The starting design was a nanobody (VHH) directed at a DUF3888 domain-containing protein from Bacillus, and it lay across the target's strands and neighboring loops.

Target sequence: MSTHGKEQLFTSERIEKIKRNIQEDYYDVTLRVLGYEGPINPPYTQIRITFRIPAGDFKNKNKVISYEAKNITSEEFKKLSEFTN

Starting design: QVQLVESGGGLVQAGGSLRLSCAASGSISSALMVGWYRQAPGKQRELVATIFSLGIIEYADSVKGRFTISRDNAKNTVYLQMNSLKPEDTAVYYCRHLRIRLLQLYDYWGQGTQVTVSS

Backbone model:
Amino acid sequence: MSTHGKEQLFTSERIEKIKRNIQEDYYDVTLRVLGYEGPINPPYTQIRITFRIPAGDFKNKNKVISYEAKNITSEEFKKLSEFTN
Amino acid sequence: QVQLVESGGGLVQAGGSLRLSCAASGSISSALMVGWYRQAPGKQRELVATIFSLGIIEYADSVKGRFTISRDNAKNTVYLQMNSLKPEDTAVYYCRHLRIRLLQLYDYWGQGTQVTVSS
């Protein structure tokens, strides 16, 4: 069990919201993700990220349109990770 | 690294049925989105059907009631059951997977399978 968690890792991805824009032909998908350092060491974060995903022409790339993060406690992290799936 | 291989396309008469399969190579634990797109000659690639994680499903209006998307997680395979086929369904059908890892999107496309519906 390593105590040298220096890499930023993510888990517990959940879709919180899907919005379809028919006129511009894309989806906005909002995920809630938990961040930690391996092996599951603090600091813990809760991240909401919204991707814009083109539904039509694949020449357009997926892109991030918003990103929000906040630090959370180990107790909050454990609770939120149990909620996944 | 995921490779997607479509199969099940072919020539069919109007009113007929086909079932497309999209087998993924390697391990796929969960995808953000899996789906089917199609491209007819001279047209843009368009959505046919998608399954988002948690089972949310969307169909293009032109295929609702005729096409059914499903997945078999044990086989890492996505299916498209196409019934009551029409000549306007003629296209190359592509499988698409989207995954997120480490806050990055990985967008995978198959090579496509031809579906031809004769009138």

All structures and outcomes here were computed, and none was tested by experiment. Residues are numbered sequentially along each chain, without an antibody scheme.

The interface was largely hydrophobic. In CDR1, Leu32 rested on target Ile15 and Val29. In CDR2, Phe52 covered target Ile15, Ile18 and Tyr27, Ile56 met target Ile18, and Glu58 hydrogen-bonded to target Tyr27. CDR3 spread its aliphatic side chains over a surface including target Phe10, Leu31, Phe51 and Ile53, while its Arg96 hydrogen-bonded to the backbone of target Pro54. From the framework, Tyr37 touched target Ala55, and Arg45 and Trp109 met target Phe58.

## Variant 1: position 102

Binder Leu102, which lay against target Phe10, was mutated to Gly. The variant's predicted affinity for the target increased, making it the best design so far. Gly102 formed a backbone hydrogen bond to target Glu13, while binder Ile100 left target Phe51. Glycine's flexibility may have let the loop settle more comfortably beside the glutamate.

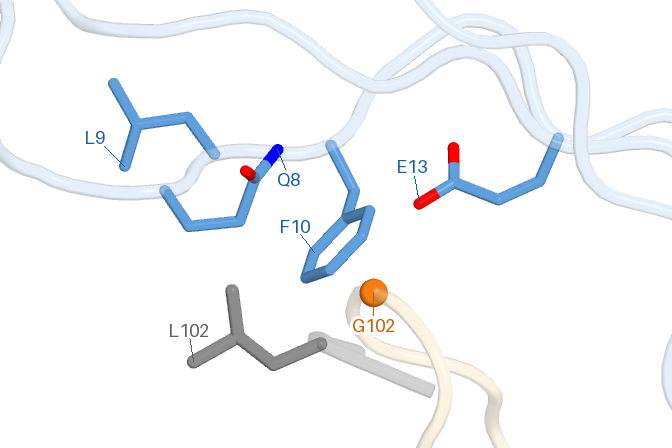
Leu102 to Gly near target Phe10 and Glu13, with the old side chain gray, the new residue orange and the target's residues blue. Here and below, any dashes link polar atoms that lie close in one sampled model; the text goes by what most predictions agree on, which may be fewer bonds.

## Variant 2: position 101

Binder Arg101 only grazed target Glu13. Arg101 to Gln was predicted to be binding-neutral and was not kept. Glutamine made the same marginal contact, suggesting that the positive charge had contributed little despite the nearby acid.

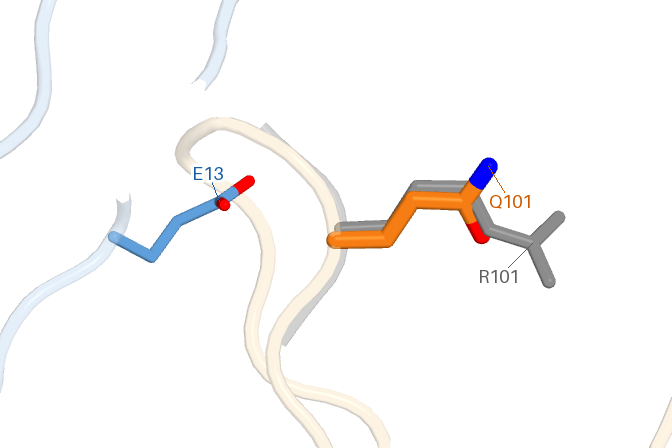
Arg101 to Gln beside target Glu13.

## Variant 3: position 52

The binder was altered by Phe52 to Asp, replacing a ring that now sat against target Ile18 and Tyr27. Its modelled grip was thereby loosened. Asp52 touched target Ile18 but lost Tyr27. Binder Ile56 and Tyr37 also lost packing, although Arg96 gained a hydrogen bond to the backbone of target Ala55. A short, charged group was probably costly to strip of water on this nonpolar patch.

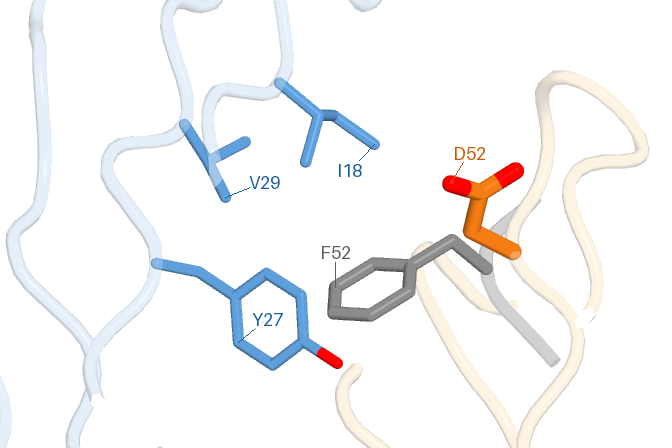
Phe52 to Asp with target Ile18, Tyr27 and Val29.

## Variant 4: positions 52 and 103

Phe52 to Leu was tried with Leu103 to Ala. The phenylalanine had touched target Ile18 and Tyr27, and the leucine target Phe10, Val33, Ile47 and Ile49. Binding rose, according to the model, and both mutations were carried forward.

Leu52 retained the ring's partners, whereas Ala103 reached only target Phe10. Binder Met33, Ser53 and Leu54 gained contacts with target Tyr27, Ile15 and Lys17, respectively. Reduced bulk may have let CDR1 and CDR2 sit closer, though neither mutation could be credited alone.

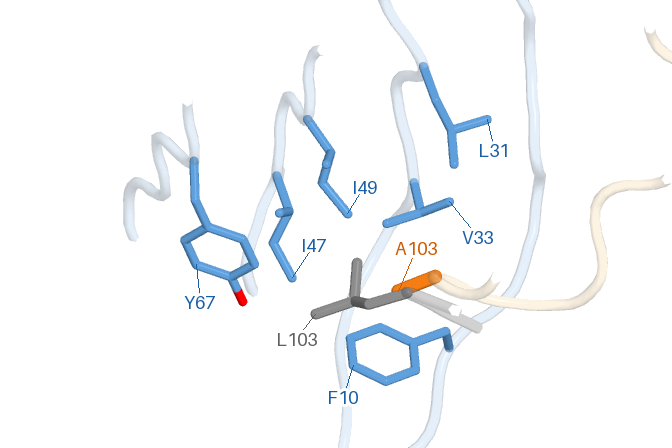
Leu103 to Ala with target Phe10, Val33, Ile47 and Ile49.

## Variant 5: positions 32, 98, 100 and 105

This variant combined Leu32 to Lys, Leu98 to Phe, Ile100 to Met and Leu105 to Trp. The old side chains covered a patch including target Ile15, Val29, Leu31, Phe51 and Ile53. The mutations appeared to leave predicted affinity far lower. The binder could not be placed reliably, so its contacts were unknown. A buried charge or crowding in CDR3 could have been responsible.

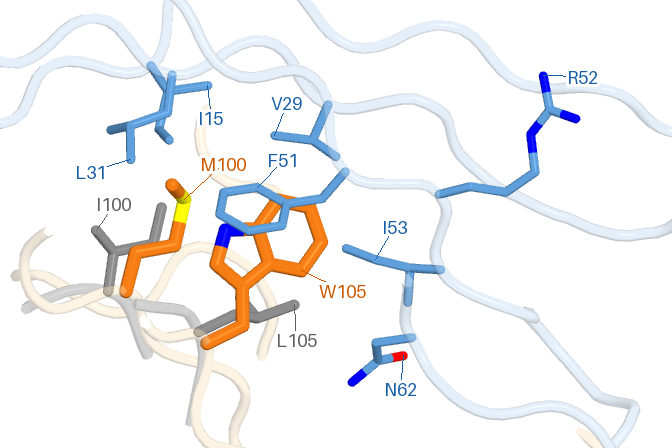
Leu105 to Trp and Ile100 to Met, laid onto the earlier pose near target Leu31, Phe51 and Ile53.

## Variant 6: positions 33, 53, 54 and 98

The mutations were Met33 to Tyr, Ser53 to Gln, Leu54 to Val and Leu98 to His. Met33 had touched target Tyr27, the CDR2 pair target Ile15, Lys17 and Ile18, and Leu98 target Ile53. The variant's predicted affinity decreased sharply, and no dependable binding arrangement emerged. There were thus no contacts from which to identify a cause.

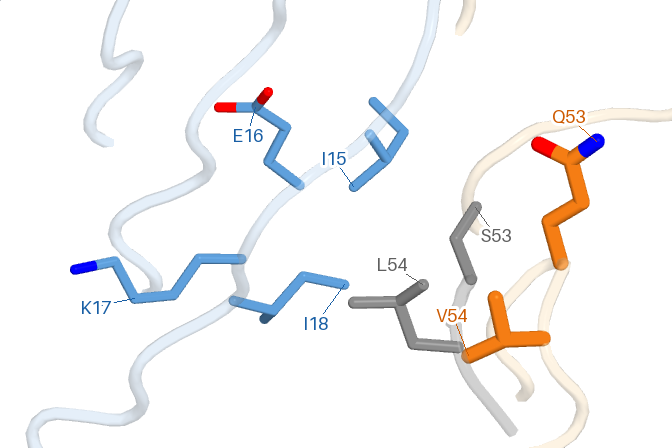
Leu54 to Val and Ser53 to Gln, laid onto the earlier pose beside target Ile15 through Ile18.

## Variant 7: positions 33, 34, 98 and 104

Met33 to Leu and Leu98 to Val changed residues lying on target Tyr27 and Ile53, respectively. They came with Val34 to Leu and Gln104 to Glu, at positions without lasting target contact. The set was a gain for predicted binding and became the best design so far.

Leu33 stayed on target Tyr27, and Leu34 remained out of contact. Val98 and Glu104 only brushed target Ile53 and Phe51, respectively. Binder Arg96 gained packing against target Phe58, while Leu52 lost target Ile18 and Ile100 lost target Ile15. The smaller Val98 may have made room for Arg96, but its effect was not isolated.

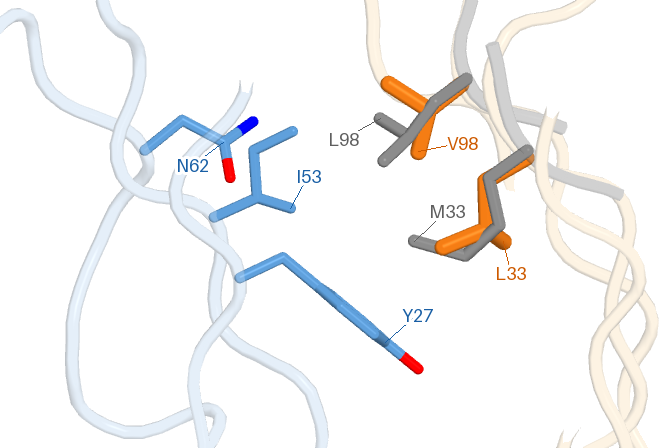
Met33 to Leu and Leu98 to Val with target Tyr27, Ile53 and Asn62.

## Variant 8: position 52

The binder was altered by Leu52 to Trp, at a contact with target Tyr27. Its modelled hold weakened. Trp52 reached target Ile18 and Val29 as well, but binder Leu33, Leu54 and Ile56 lost target Tyr27, Lys17 and Ile18, respectively. The large ring apparently made its contacts at its neighbors' expense.

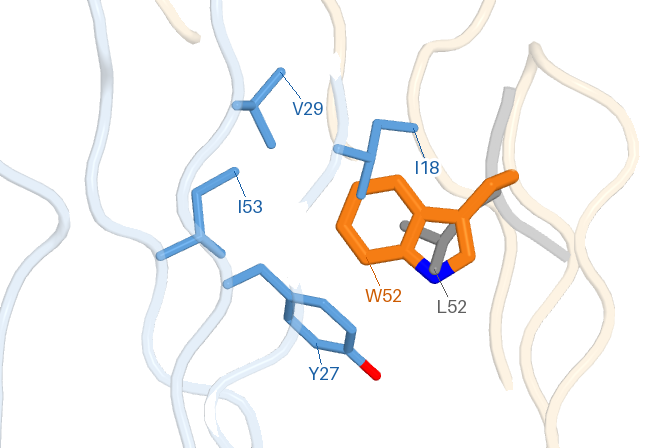
Leu52 to Trp among target Ile18, Tyr27 and Val29.

## Variant 9: positions 32 and 107

Leu32 to Gln was tried with Asp107 to Glu. The leucine had rested on target Ile15 and Val29, and the aspartate had hydrogen-bonded to target Asn62. Binding dropped steeply in the model. Glu107 preserved the hydrogen bond, whereas Gln32 lost target Val29. A polar amide on a hydrophobic patch was the likelier cause, although the mutations were not separated.

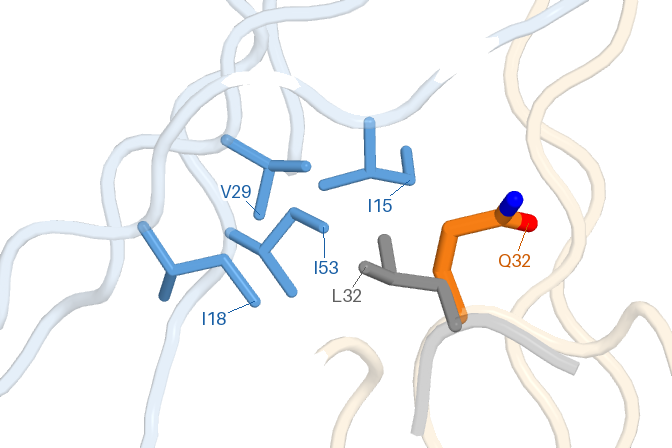
Leu32 to Gln near target Ile15 and Val29.

## Variant 10: position 33

Binder Leu33 lay against target Tyr27. It seemed that Leu33 to Tyr left predicted affinity much lower. Tyr33 kept that contact, and binder Tyr37 and Leu52 gained target Ala55 and Ile18, respectively, while Arg96 lost target Phe58. These changes did not readily explain so large a loss. The ring may have been too bulky, which would also fit variant 6.

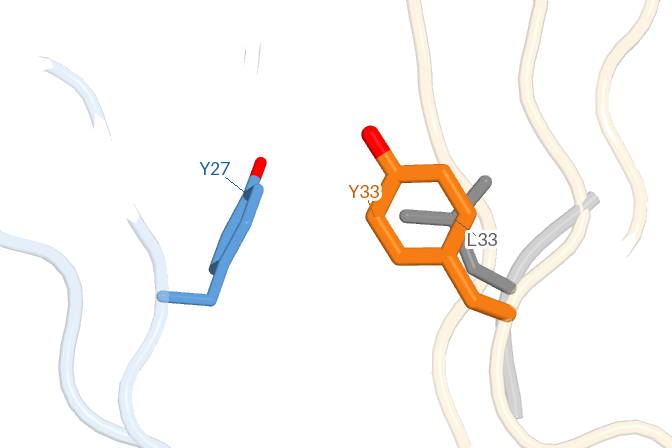
Leu33 to Tyr beside target Tyr27.

## Variant 11: positions 53 and 54

Ser53 to Thr was paired with Leu54 to Ile. The serine had skimmed target Ile15 and Ile18, and the leucine had lain across target Ile15, Lys17 and Ile18. The variant's computed affinity decreased. Thr53 only grazed target Ile18, Ile54 made no persistent contact, and binder Ile56 lost target Ile18. Both new side chains branch next to the backbone, which may have hindered CDR2 from fitting against the strand.

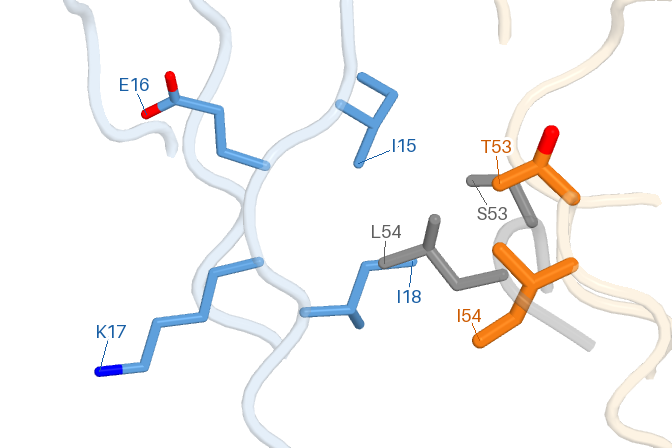
Leu54 to Ile and Ser53 to Thr beside target Ile15 through Ile18.

## Variant 12: positions 52, 54, 100 and 101

Leu52 to Met and Leu54 to Trp changed residues covering target Tyr27, Ile15, Lys17 and Ile18. With them came Ile100 to Asn, at a contact with target Leu31 and Phe51, and Arg101 to Asn, near target Glu13. The combination was binding-neutral in the prediction and was not adopted.

Met52 added target Ile18, and Trp54 added target Glu16. Asn100 traded target Leu31 for a hydrogen bond to target Glu13, while Gly102 lost its own bond and Asn101 made no lasting contact. Binder Leu32 shifted onto target Leu31, Phe51 and Ile53. Gains and losses probably cancelled.

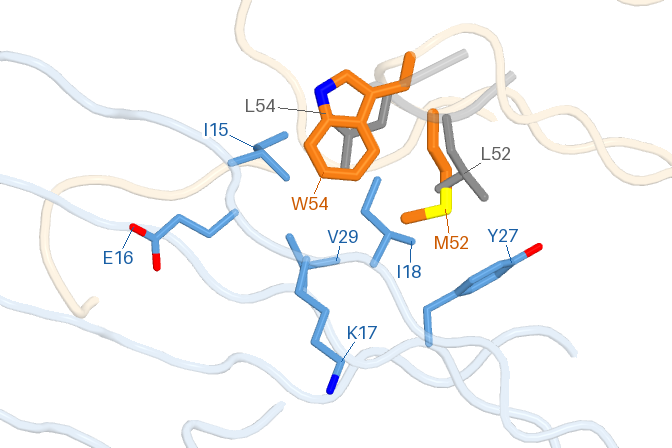
Leu54 to Trp and Leu52 to Met with target Ile15 through Ile18 and Tyr27.

## Variant 13: positions 33, 100, 102 and 103

The binder was altered by Leu33 to Glu, Ile100 to Leu, Gly102 to Leu and Ala103 to Leu. Leu33 had touched target Tyr27, and the CDR3 residues target Leu31, Phe51, Glu13 and Phe10. The predicted grip was greatly loosened.

Glu33 scarcely reached target Arg20 and Tyr27, and Leu100 exchanged target Phe51 for Ile15. Leu102 and Leu103 both made backbone hydrogen bonds to target Glu13, so such bonding did not require glycine. Lost packing, including that of position 103 on target Phe10 and Leu54 on target Ile18, may have outweighed those bonds.

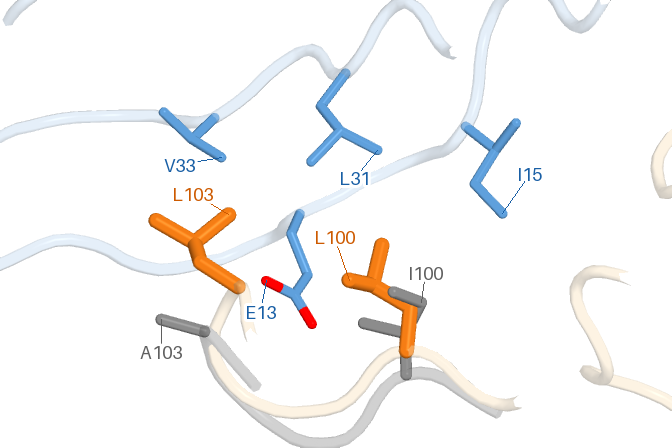
Ala103 to Leu and Ile100 to Leu near target Glu13, Ile15 and Leu31, with the old binder laid onto the new pose.

## Variant 14: position 32

Leu32 to Phe was tried at the contact with target Ile15 and Val29. Binding fell markedly, according to the model. Phe32 added target Ile18 and Ile53, but binder Leu54 lost target Lys17 and Arg96 lost target Phe58. The ring may have acted as a wedge, suggesting that size mattered here as well as hydrophobicity.

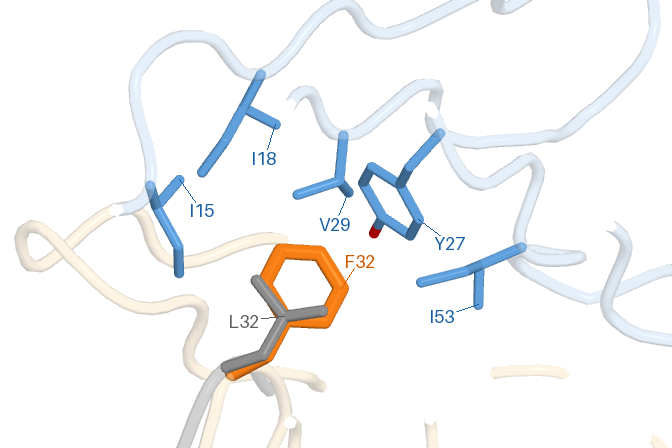
Leu32 to Phe among target Ile15, Ile18, Val29 and Ile53.

## Variant 15: position 103

Binder Ala103 touched target Phe10. Ala103 to Trp appeared to leave computed affinity lower. Trp103 added target Met1 and Ile49, and binder Ile100 regained target Ile15, so the contacts did not account for the decline. Together with variants 4 and 13, it suggested a preference for a small residue here.

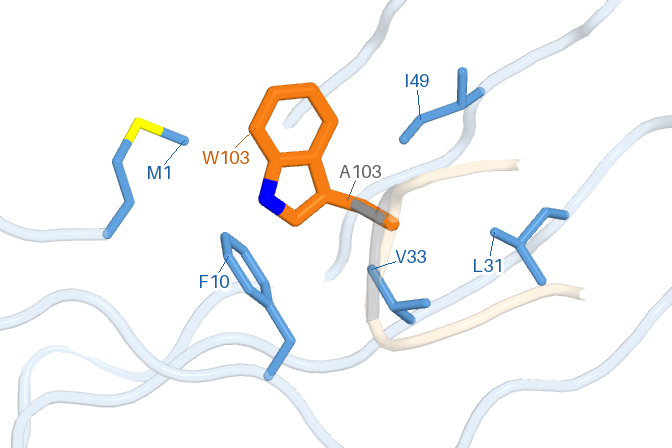
Ala103 to Trp with target Met1, Phe10 and Ile49.

## Variant 16: positions 53, 54, 56 and 105

Ser53 to Arg, Leu54 to Phe and Ile56 to Tyr changed the CDR2 surface facing target Ile15, Lys17 and Ile18. Leu105 to Arg also replaced a contact with target Phe51, Ile53 and Asn62. The variant's predicted affinity decreased.

Arg53 remained peripheral, Phe54 lost target Lys17, and Tyr56 made no stable contact. Arg105 hydrogen-bonded to target Asn62 but left Phe51. New polar bonding probably failed to repay the lost packing.

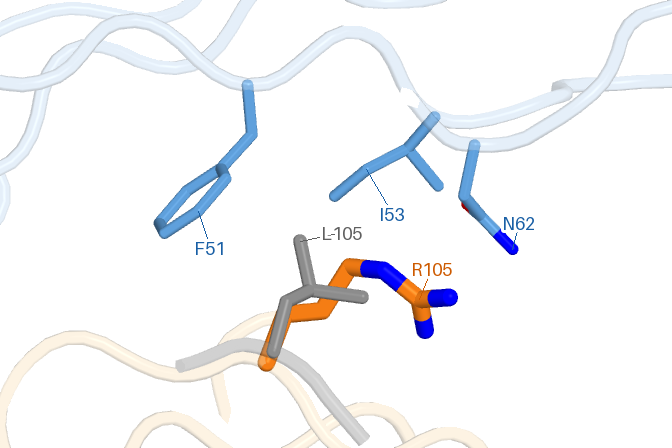
Leu105 to Arg with target Phe51, Ile53 and Asn62.

## Variant 17: position 96

Binder Arg96 hydrogen-bonded to the backbone of target Pro54 and lay against target Phe58. Arg96 to Leu was a large loss for predicted binding, and the complex could no longer be modelled with confidence. Leucine's side chain is shorter and cannot donate a hydrogen bond, so the mutation probably removed an anchor.

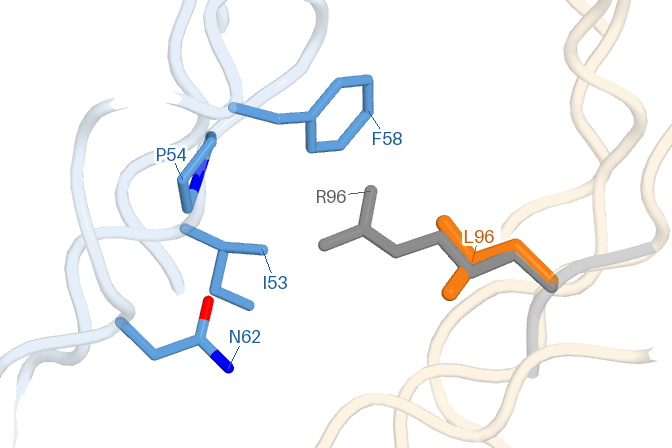
Arg96 to Leu, laid onto the earlier pose near target Pro54 and Phe58.

## Variant 18: positions 98 and 107

The binder was altered by Val98 to Leu and Asp107 to Tyr. The valine had brushed target Ile53, and the aspartate had hydrogen-bonded to target Asn62. The modelled grip became far looser.

Leu98 packed against target Ile53, and Tyr107 kept the hydrogen bond while adding target Asn60. However, binder Leu33 lost target Tyr27 and Arg96 lost target Phe58. Added bulk may have displaced them, although the blame could not be divided between the mutations.

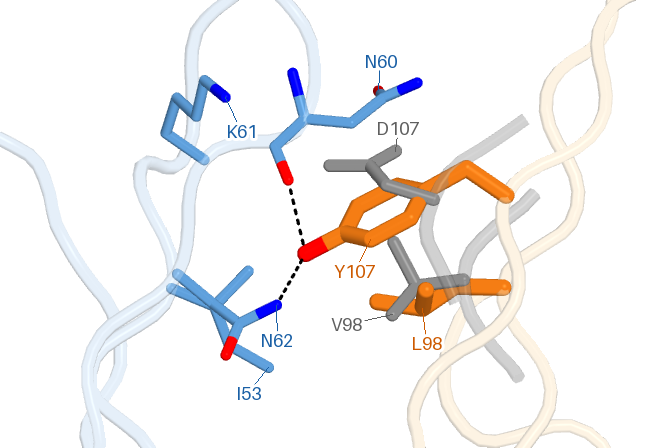
Asp107 to Tyr and Val98 to Leu with target Ile53, Asn60 and Asn62.

## Variant 19: positions 32, 96, 105 and 107

Leu32 to Arg, Arg96 to Gln, Leu105 to Phe and Asp107 to Glu were tried together. Leu32 had touched target Ile15 and Val29, Arg96 target Pro54 and Phe58, and the other pair target Phe51, Ile53 and Asn62. Predicted binding dropped sharply, leaving no trustworthy structure to inspect. Replacing Leu32 and Arg96 was a plausible cause, since each had been sensitive when mutated alone.

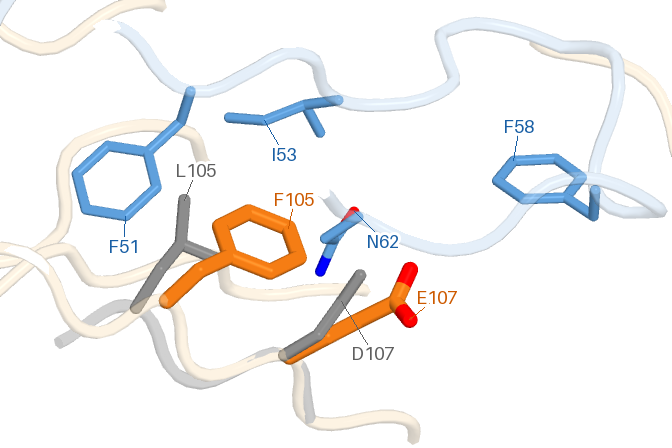
Leu105 to Phe and Asp107 to Glu, laid onto the earlier pose near target Phe51, Ile53 and Asn62.

## The final design

The best design overall was variant 7, which carried Met33 to Leu, Val34 to Leu, Phe52 to Leu, Leu98 to Val, Leu102 to Gly, Leu103 to Ala and Gln104 to Glu. It was predicted to bind far better than the starting design, with moderate confidence in its interface.

Final design: QVQLVESGGGLVQAGGSLRLSCAASGSISSALLLGWYRQAPGKQRELVATILSLGIIEYADSVKGRFTISRDNAKNTVYLQMNSLKPEDTAVYYCRHVRIRGAELYDYWGQGTQVTVSS

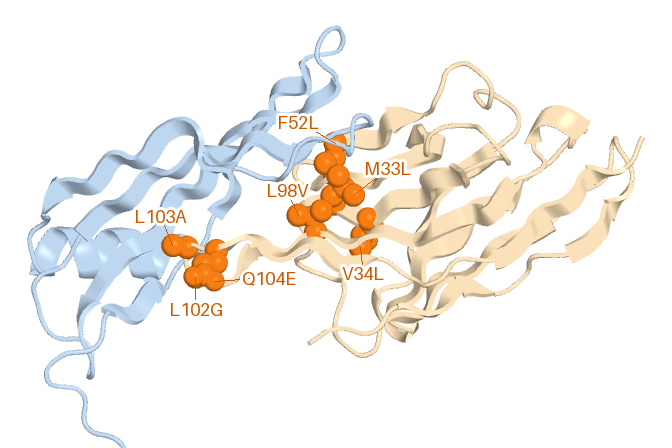
The final complex, with the target pale blue, the binder pale orange and side chains that differ from the start as orange spheres.

The predictions favored medium-sized aliphatic side chains over the target's hydrophobic strands. Binder Leu32 belonged on target Ile15 and Val29, Leu33 and Leu52 on target Tyr27, Leu54 and Ile56 around target Ile18, and Ile100 and Leu105 around target Phe51. Smaller residues were favored at binder positions 98, 102 and 103, although only Gly102 was introduced alone.

Polar groups were favored where they had defined partners, above all binder Arg96 at the backbone of target Pro54. The final model also joined Thr50 and Glu58 to target Tyr27, Glu58 to target Arg20 by a salt bridge, Asp107 to target Asn62, and the Gly102 backbone to target Glu13. Framework Tyr37 and Trp109 supplied aromatic packing for target Phe58.

The predictions argued against replacing Arg96, against aromatic bulk at binder positions 32, 33 and 103, and against Trp or Asp at 52. With less certainty, because the mutations came in groups, they also disfavored polar or charged residues at 32 and 33 and branching next to the backbone at 54. A side chain that fitted without disturbing its neighbors generally fared better than one that touched more of the target.